# Shaping an antibody against a bacterial BRCT domain

A histidine sits in a surface loop of our target, flanked by two prolines, with lysines and arginines scattered around it. The target is a BRCT domain-containing protein from Micrococcales, and the binder is an antibody Fv.

Target sequence: MTKTIEAPREVQPAAQKSAVLQAGAKIVLTEDTSTPRARIEGALRATDYTPHPAVTKKVGLVVAADPDSASGKARKARDYGIPVVGEDYLWSAVLAG

Starting design: VH: EVQLVESGGGLVQPGGSLRLSCVASGFTFSDYDMNWVRQAPGKGLEWLSYINIDGSDTYYADSVKGRFTISRDNAKNSMYLQMNSLRAEDTAVYYCVRLGQYTEDQDVDDSFDSWGQGTLVTVSS VL: DIVMTQSPLSLPVTPGEPASISCRSSQSLGADNDWDLDWYLQKPGQSPQLLIYLASNRFSGVPDRFSGSGSGTDFTLKISRVEAEDVGVYYCMQNLGSYTFGQGTRLEIK

Predicted structure:
């Protein structure tokens, strides 16, 4: 099962096309999310995604409270071309349904 | 030569606290994510905690969450593990571990490519 | 959590003979030839060292008698001809969802 991720246009509109998020994909959370990490991780696993601590080239998505964050994880994700999305997008598009 | 040297292990009673240190040399410490891994005597390896390059994000295994705190001081090339509410099952050798980086030759950016010698923590009455 | 199961747990071998260690995960560790599986060796009295990353790639300095293979949930480490210096405990590790090690396989000279 795969989902297409549409990166927020205001964040990286031209350089960040929609990405295919495959079953089992690694998803990295930053500590700045307003929802407790354990709850987000539980929802990710229930949807067959895999929470992971480190941003590596194989990570499919990074979730931050602010998609424009200058945090080390968010910067590394942008350098690797990994989508950085907000919590609202996580709940409405990635975990919807 | 990459070196990671742990210190601060010792004997402590249950419920006690201990602070481990790891001093890095031979590489640019602030460029690498770091981890703690432990090994109980005669047992296997257990990953415990992760910290990113600037210390802004940390991650913990469920077995230590709420009791252990990872931190780093890049100006001192050092990483730390504050261990509180220690239990007998925390008895182990604790390893300071570097997470690798992607290069043209090797994609080890999610592998533990350098390990310290370990420091023994014994939790016993 | 992803559970990693190794077999055998103890592996006596004769020097010069091949050895094979199995590692199985409770879920797939990726897709295609991109498997999130490392192998580590802990020699007696030493800390662990990385041998194989991404299921099949040898880390720098690792002799070519070591090879990794497998896909999905089933992975194998092979040593084509065991040498005395290969004695120790071999661990697989998944790095798809955090980091989880197998219980280890003790390789011994018989």
């Amino acid at each position: 099962m795969t989902k297409t991720i549409e990166a927020p246009r205001e964040v990286q509109p031209a350089a960040q096309k929609s990405a295919v998020l495959q079953a089992g994909a690694k998803i990295v959370l930053t500590e700045d999310t307003s929802t407790p990490r354990a709850r987000i991780e539980g929802a990710l696993r229930a949807t067959d995604y895999t929470p992971h601590p480190a941003v590596t080239k194989k990570v499919g998505l990074v979730v931050a409270a602010d998609p424009d964050s200058a945090s080390g994880k968010a910067r590394k994700a942008r350098d690797y071309g990994i989508p950085v999305v907000g919590e609202d997008y996580l709940w409405s598009a990635v975990l919807a349904g | 030569e990459v070196q990671l040297v742990e210190s601060g292990g010792g004997l402590v009673q249950p419920g006690g606290s201990l602070r481990l240190s790891c001093v890095a040399s031979g590489f640019t410490f602030s460029d690498y994510d770091m981890n703690w891994v432990r090994q109980a005597p005669g047992k296997g390896l257990e990953w415990l905690s992760y910290i990113n390059i600037d210390g802004s994000d940390t991650y913990y295994a469920d077995s230590v969450k709420g009791r252990f705190t990872i931190s780093r001081d890049n100006a001192k090339n050092s990483m730390y593990l504050q261990m509180n509410s220690l239990r007998a099952e925390d008895t182990a050798v604790y390893y300071c571990v570097r997470l690798g980086q992607y290069t043209e030759d090797q994609d080890v950016d999610d592998s533990f490519d350098s390990w310290g010698q370990g420091t023994l923590v014994t939790v016993s009455s | 959590d992803i559970v990693m199961t190794q077999s055998p747990l103890s592996l006596p071998v004769t020097p010069g003979e091949p050895a094979s260690i199995s590692c199985r995960s409770s879920q797939s560790l990726g897709a295609d030839n991109d498997w999130d599986l490392d192998w580590y060796l802990q020699k007696p009295g030493q800390s662990p060292q990385l041998l194989i990353y991404l299921a099949s790639n040898r880390f720098s300095g690792v002799p070519d008698r070591f090879s990794g293979s497998g896909s999905g949930t089933d992975f194998t480490l092979k040593i084509s001809r065991v040498e005395a210096e290969d004695v120790g405990v071999y661990y697989c590790m998944q790095n798809l969802g955090s980091y989880t090690f197998g219980q280890g396989t003790r390789l011994e000279i018989k």

Every structure here is computed, and each change in binding is a prediction rather than a measurement. Binder residues carry HC or LC for the heavy or light chain, numbered sequentially along each, and unprefixed residues belong to the target. Each variant is made from, and compared with, the working design, meaning the best one so far.

## The heavy-chain tyrosines

Would HC S56P with HC Y59K disrupt binding to the target? Yes, binding is predicted to suffer. HC Y59 lies against R37, E41 and P53 and hydrogen-bonds to E41. Lysine forms a salt bridge with E41, but leaves R37 and brings its positive charge near R45. HC P56 gives up a faint touch on E31, and the pose shifts, so either mutation could be responsible.

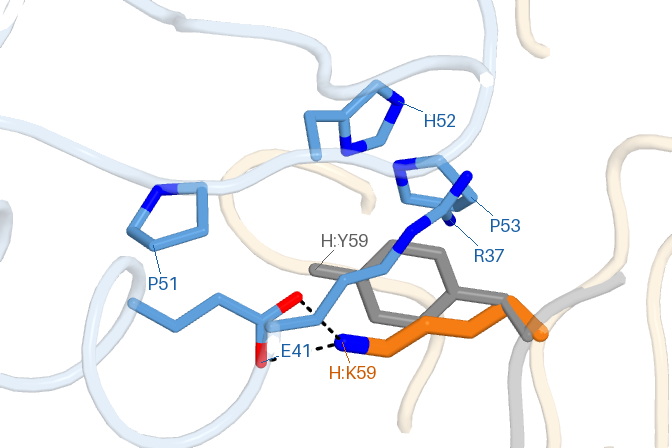
HC Y59K near R37, E41 and P53, with the old side chain gray, the new one orange and target residues blue. Dashes in these pictures mark polar contacts in a single prediction; a bond that most other predictions lack is treated as absent in the text.

Is binding worse or better with HC Y50L and HC D109Y? Neither; it is predicted to stay about the same. In CDR-H2, leucine only grazes P53 and A54, where tyrosine rested on both and on K73. In CDR-H3, HC Y109 trades a hydrogen bond to the K57 backbone for packing along T56, K57 and K58. New contacts elsewhere, including HC D54 with R75, may offset the losses.

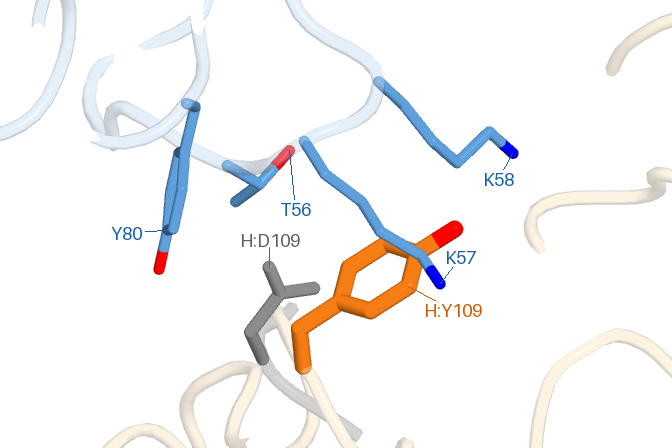
HC D109Y beside T56, K57 and K58.

Does combining HC N52Q, HC Y59S and HC D110S raise, lower or preserve binding? It lowers predicted binding sharply. No reliable pose emerges, so we can only consider what is removed. HC N52 hardly reaches K73, but HC Y59 covers the patch around E41, and HC D110 forms a salt bridge with K26 and a hydrogen bond with H52. Shortening both to serine plausibly removes two supports at once.

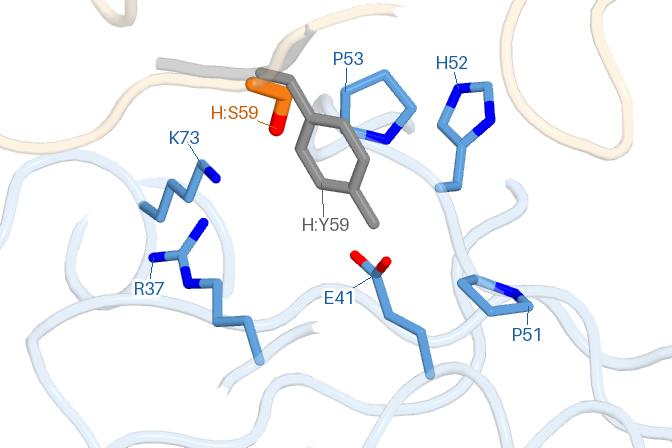
HC Y59S with R37, E41, P53 and K73.

Do HC Y50W and LC S98W weaken the interaction? Yes, in the model they do. HC W50 keeps the tyrosine's partners, and LC W98, in CDR-L3, retains its backbone hydrogen bond to H52 while adding contact with P53. However, LC Y99 loses P53 and LC L96 loses T50. Two tryptophans around one proline may crowd their neighbors.

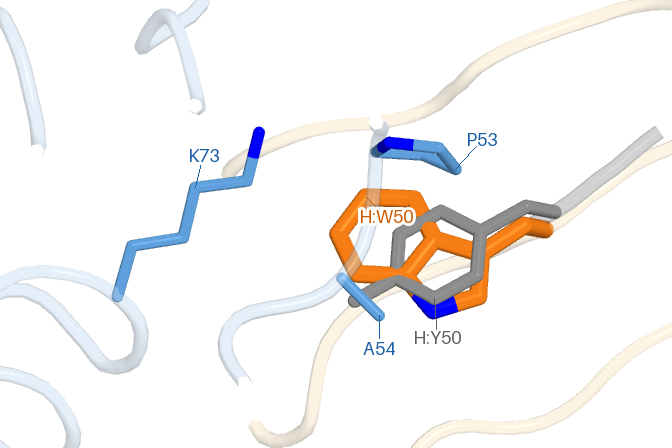
HC Y50W against P53, A54 and K73.

## The edges near G24 and G72

Would LC D34N, LC N95G and LC L96Y disrupt binding? No, predicted binding looks undisturbed. LC N34, in CDR-L1, loses a backbone hydrogen bond to K58, while LC Y96 gains packing and a hydrogen bond at G24. LC G95 still bonds to K26, since that contact uses the binder's backbone and needs no side chain.

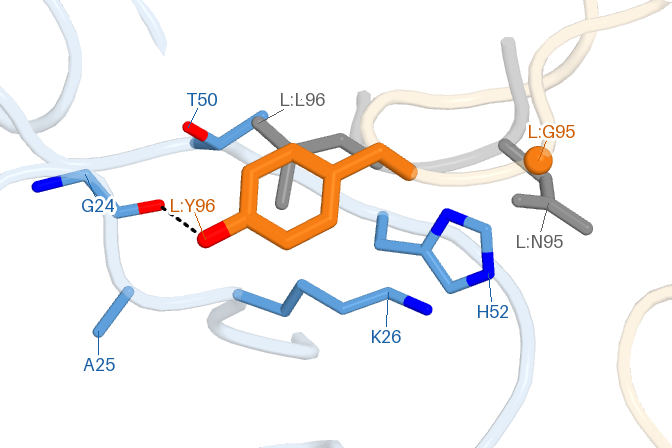
LC L96Y and LC N95G near G24, K26, T50 and H52.

Is binding worse or better with HC I53D alone? Better, by the prediction, so this becomes the working design. The isoleucine has no steady target contact, and the aspartate merely brushes G72. Nearby, HC D57 gains a hydrogen bond to T30 and a salt bridge with K73, and its charge no longer sits close to E31, though HC T58 loses a bond to E31. An acid may suit this basic stretch of the target, but its own contacts explain little.

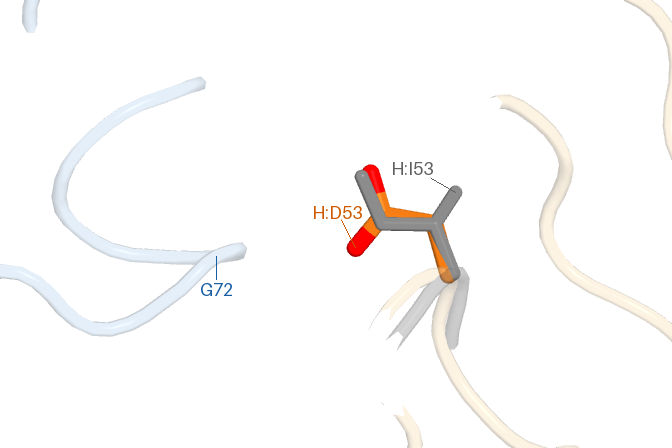
HC I53D beside G72.

## The face around E31 and R37

What do HC S56V, HC Y59H and LC S98D do to binding? They are predicted to lower it. HC V56 stays marginal. HC H59 hydrogen-bonds to R37 and keeps P53, but gives up the tyrosine's hold on E41. LC D98 loses the serine's contacts with H52 and P53, although LC G97 picks up a backbone bond to H52. An acid may be unwelcome so near E41.

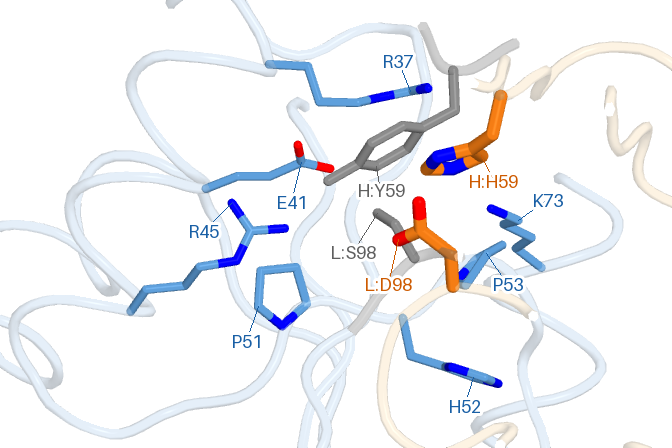
HC Y59H and LC S98D around R37, E41, H52 and P53.

Do HC D57S and LC D36Q weaken the interaction? Yes, the computed interaction is weaker. HC D57 forms salt bridges with R37 and K73 and hydrogen bonds with T30 and the E31 backbone, whereas serine keeps only K73. In CDR-L1, LC D36 pairs with both K26 and K58, and glutamine still touches them but carries no charge. Neutralizing two acids that face basic residues probably accounts for the loss.

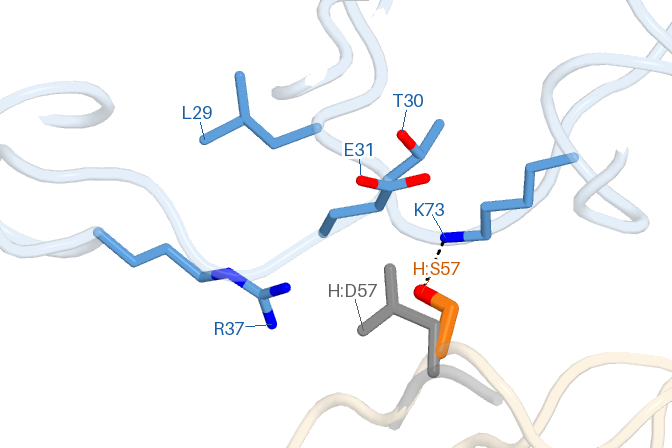
HC D57S among T30, E31, R37 and K73.

Would HC D53L, HC Y59W and LC Y99F disrupt binding? Yes, the model expects a drop. HC L53 makes no steady contact, and LC F99 sits on H52 and P53 as the tyrosine did. HC W59 spreads over more of the target, including L29, R37 and P51, but loses the hydrogen bond to E41. The wider contact does not rescue this combination, which also removes the helpful acid at HC 53.

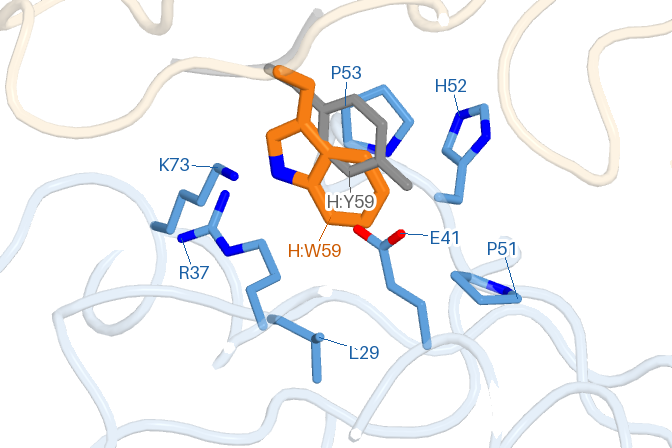
HC Y59W with L29, R37, E41, P51 and P53.

Is binding worse or better with HC Y50F and HC T58R? It is predicted to be better, and both mutations join the working design. HC F50 keeps P53, A54 and K73, so the hydroxyl seems dispensable. HC R58 retains the backbone bond to R37 and adds both a backbone bond and a salt bridge to E31. That pairing is the likelier source of the gain, although neither mutation is tried alone.

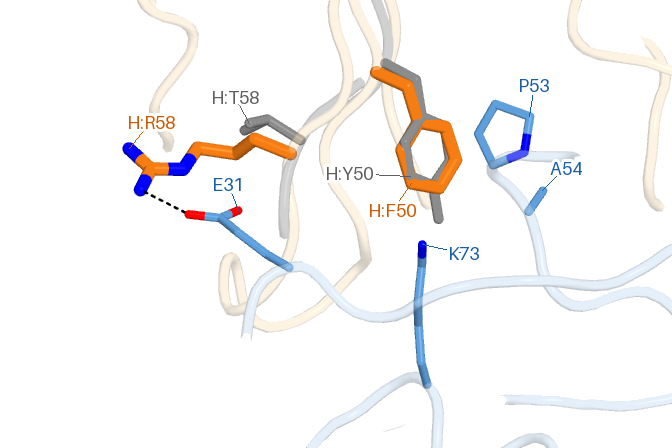
HC Y50F and HC T58R with E31, P53, A54 and K73.

## The light chain beside K26

Do LC A31T and LC L96K raise, lower or preserve binding? They roughly preserve it in the prediction. LC 31 has no steady target contact as either residue. LC K96 exchanges the leucine's packing on K26 for G24 and T50, and the backbone bond to H52 survives. That bond may matter more here than the side chain does.

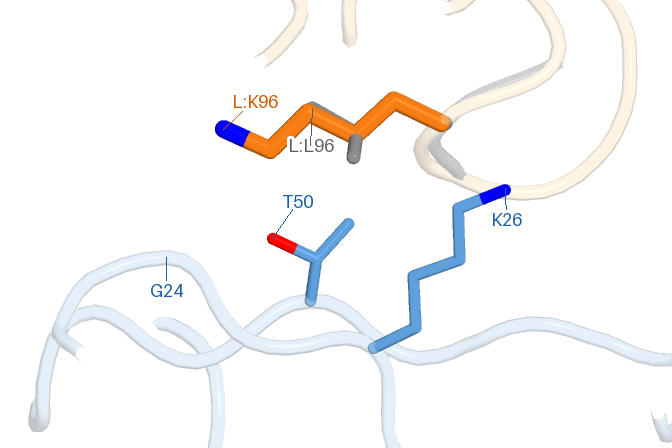
LC L96K near G24, K26 and T50.

Does LC D36E weaken the interaction? No, the modelled interaction is essentially unaffected. The longer acid keeps the salt bridge with K26 and still lies against K58, though it no longer pairs with that charge. The position appears to tolerate either length, and the working design keeps aspartate.

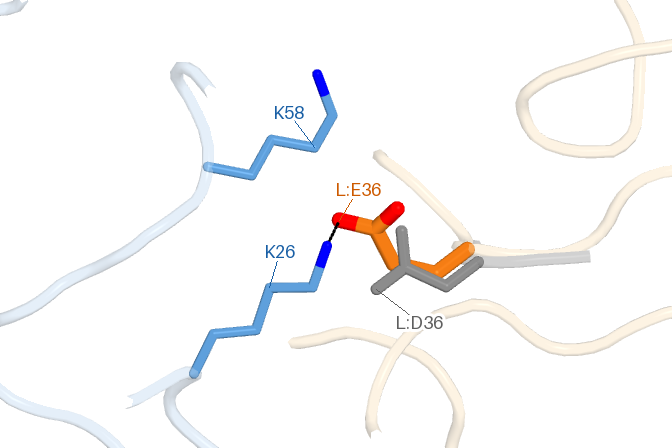
LC D36E with K26 and K58.

## The loop from P51 to K58

Would HC Y102D, LC A31T and LC S98Y disrupt binding? No, they enhance predicted binding, and all three are carried forward. HC D102, in CDR-H3, turns simple packing on K57 into a salt bridge. LC Y98 keeps the backbone bond to H52, lays its ring along P51, H52 and P53, and hydrogen-bonds to E41, while HC Y59 gains a bond to K73. LC T31 remains out of contact, so the other two probably share the credit.

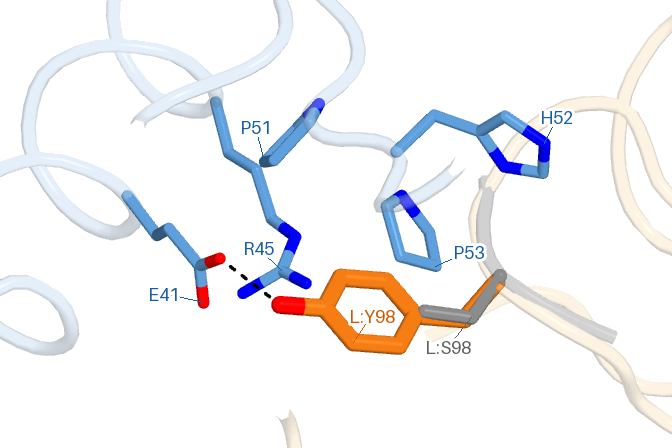
LC S98Y beside E41, P51, H52 and P53.

Is binding worse or better with LC Y98F? Neither; the prediction hardly moves, and tyrosine stays. Phenylalanine loses E41 but still covers P51, H52 and P53, and HC Y59 switches its hydrogen bond from K73 to E41. The ring thus seems more important than the hydroxyl, perhaps because a neighbor can satisfy E41.

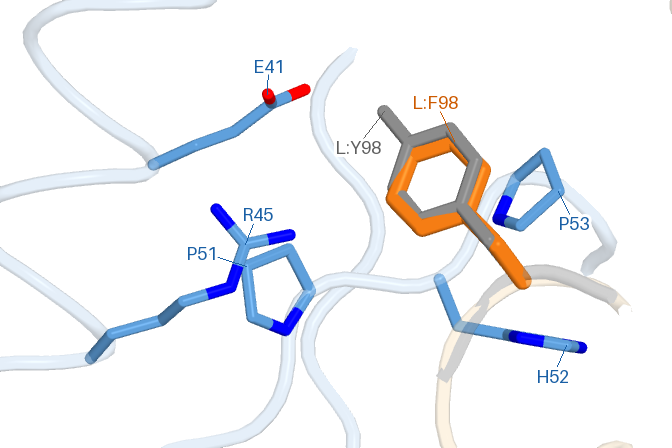
LC Y98F beside E41, P51, H52 and P53.

What happens to binding with HC D102F and HC D110S? It is predicted to fall. HC F102 touches K57 without the salt bridge. HC S110 only skims K26 and T56, losing both the charge pair with K26 and the hydrogen bond to H52. Removing two acids from this lysine-rich surface is the likely cost, though their shares cannot be separated.

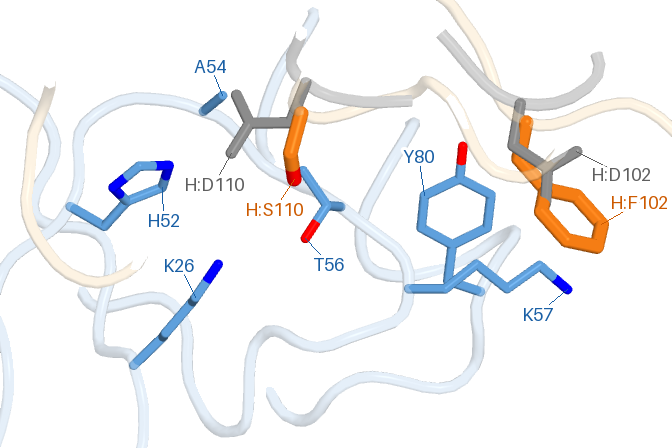
HC D110S and HC D102F near K26, H52, T56 and K57.

Do HC Y59N, HC D109Y and LC Y99G weaken the interaction? Yes, the predicted weakening is large. HC N59 loses the tyrosine's contacts with L29, R37, P53 and K73, and LC G99 leaves H52 and P53. HC Y109 keeps T56 and adds K58. Since that mutation appeared earlier in a neutral variant, stripping two rings from around P53 is the more probable cause.

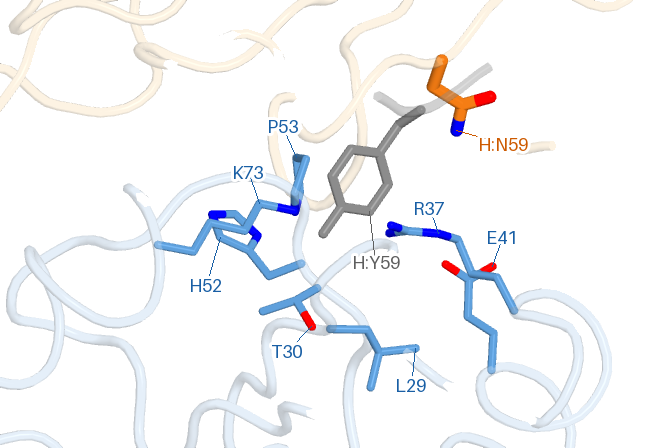
HC Y59N with L29, R37, P53 and K73.

## The interface as a whole

The best design carries HC Y50F, HC I53D, HC T58R, HC Y102D, LC A31T and LC S98Y. It is predicted to bind far better than the start, with a confidently modelled interface in which HC D53 now forms a salt bridge with R75.

Final design: VH: EVQLVESGGGLVQPGGSLRLSCVASGFTFSDYDMNWVRQAPGKGLEWLSFINDDGSDRYYADSVKGRFTISRDNAKNSMYLQMNSLRAEDTAVYYCVRLGQDTEDQDVDDSFDSWGQGTLVTVSS VL: DIVMTQSPLSLPVTPGEPASISCRSSQSLGTDNDWDLDWYLQKPGQSPQLLIYLASNRFSGVPDRFSGSGSGTDFTLKISRVEAEDVGVYYCMQNLGYYTFGQGTRLEIK

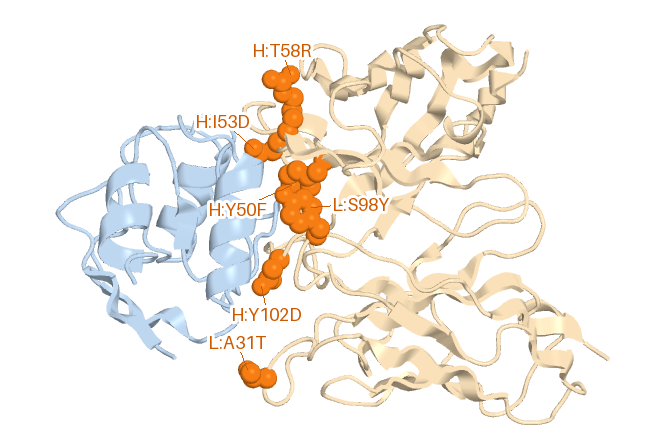
The whole final complex, with the target pale blue, the binder pale orange and side chains that differ from the start as orange spheres.

At the center, the predictions favor aromatic rings around P51, H52 and P53: phenylalanine at HC 50, tyrosine at HC 59 and LC 99, and tyrosine or phenylalanine at LC 98. Every variant replacing HC Y59 fares worse, though always alongside other mutations.

Around that center, they favor matched charges. Acids belong at HC 53 near R75, HC 57 near R37 and K73, HC 102 at K57, HC 110 at K26, and LC 36 between K26 and K58. Arginine at HC 58 complements the acidic E31. LC 95 and LC 96 bond through their backbones and appear more forgiving.

The predictions argue against neutralizing those acids, shrinking the central rings, crowding P53 with tryptophans, or placing a charged side chain at HC 59 or LC 98. Most of this evidence comes from combined mutations, so the overall pattern is firmer than the verdict on any one residue.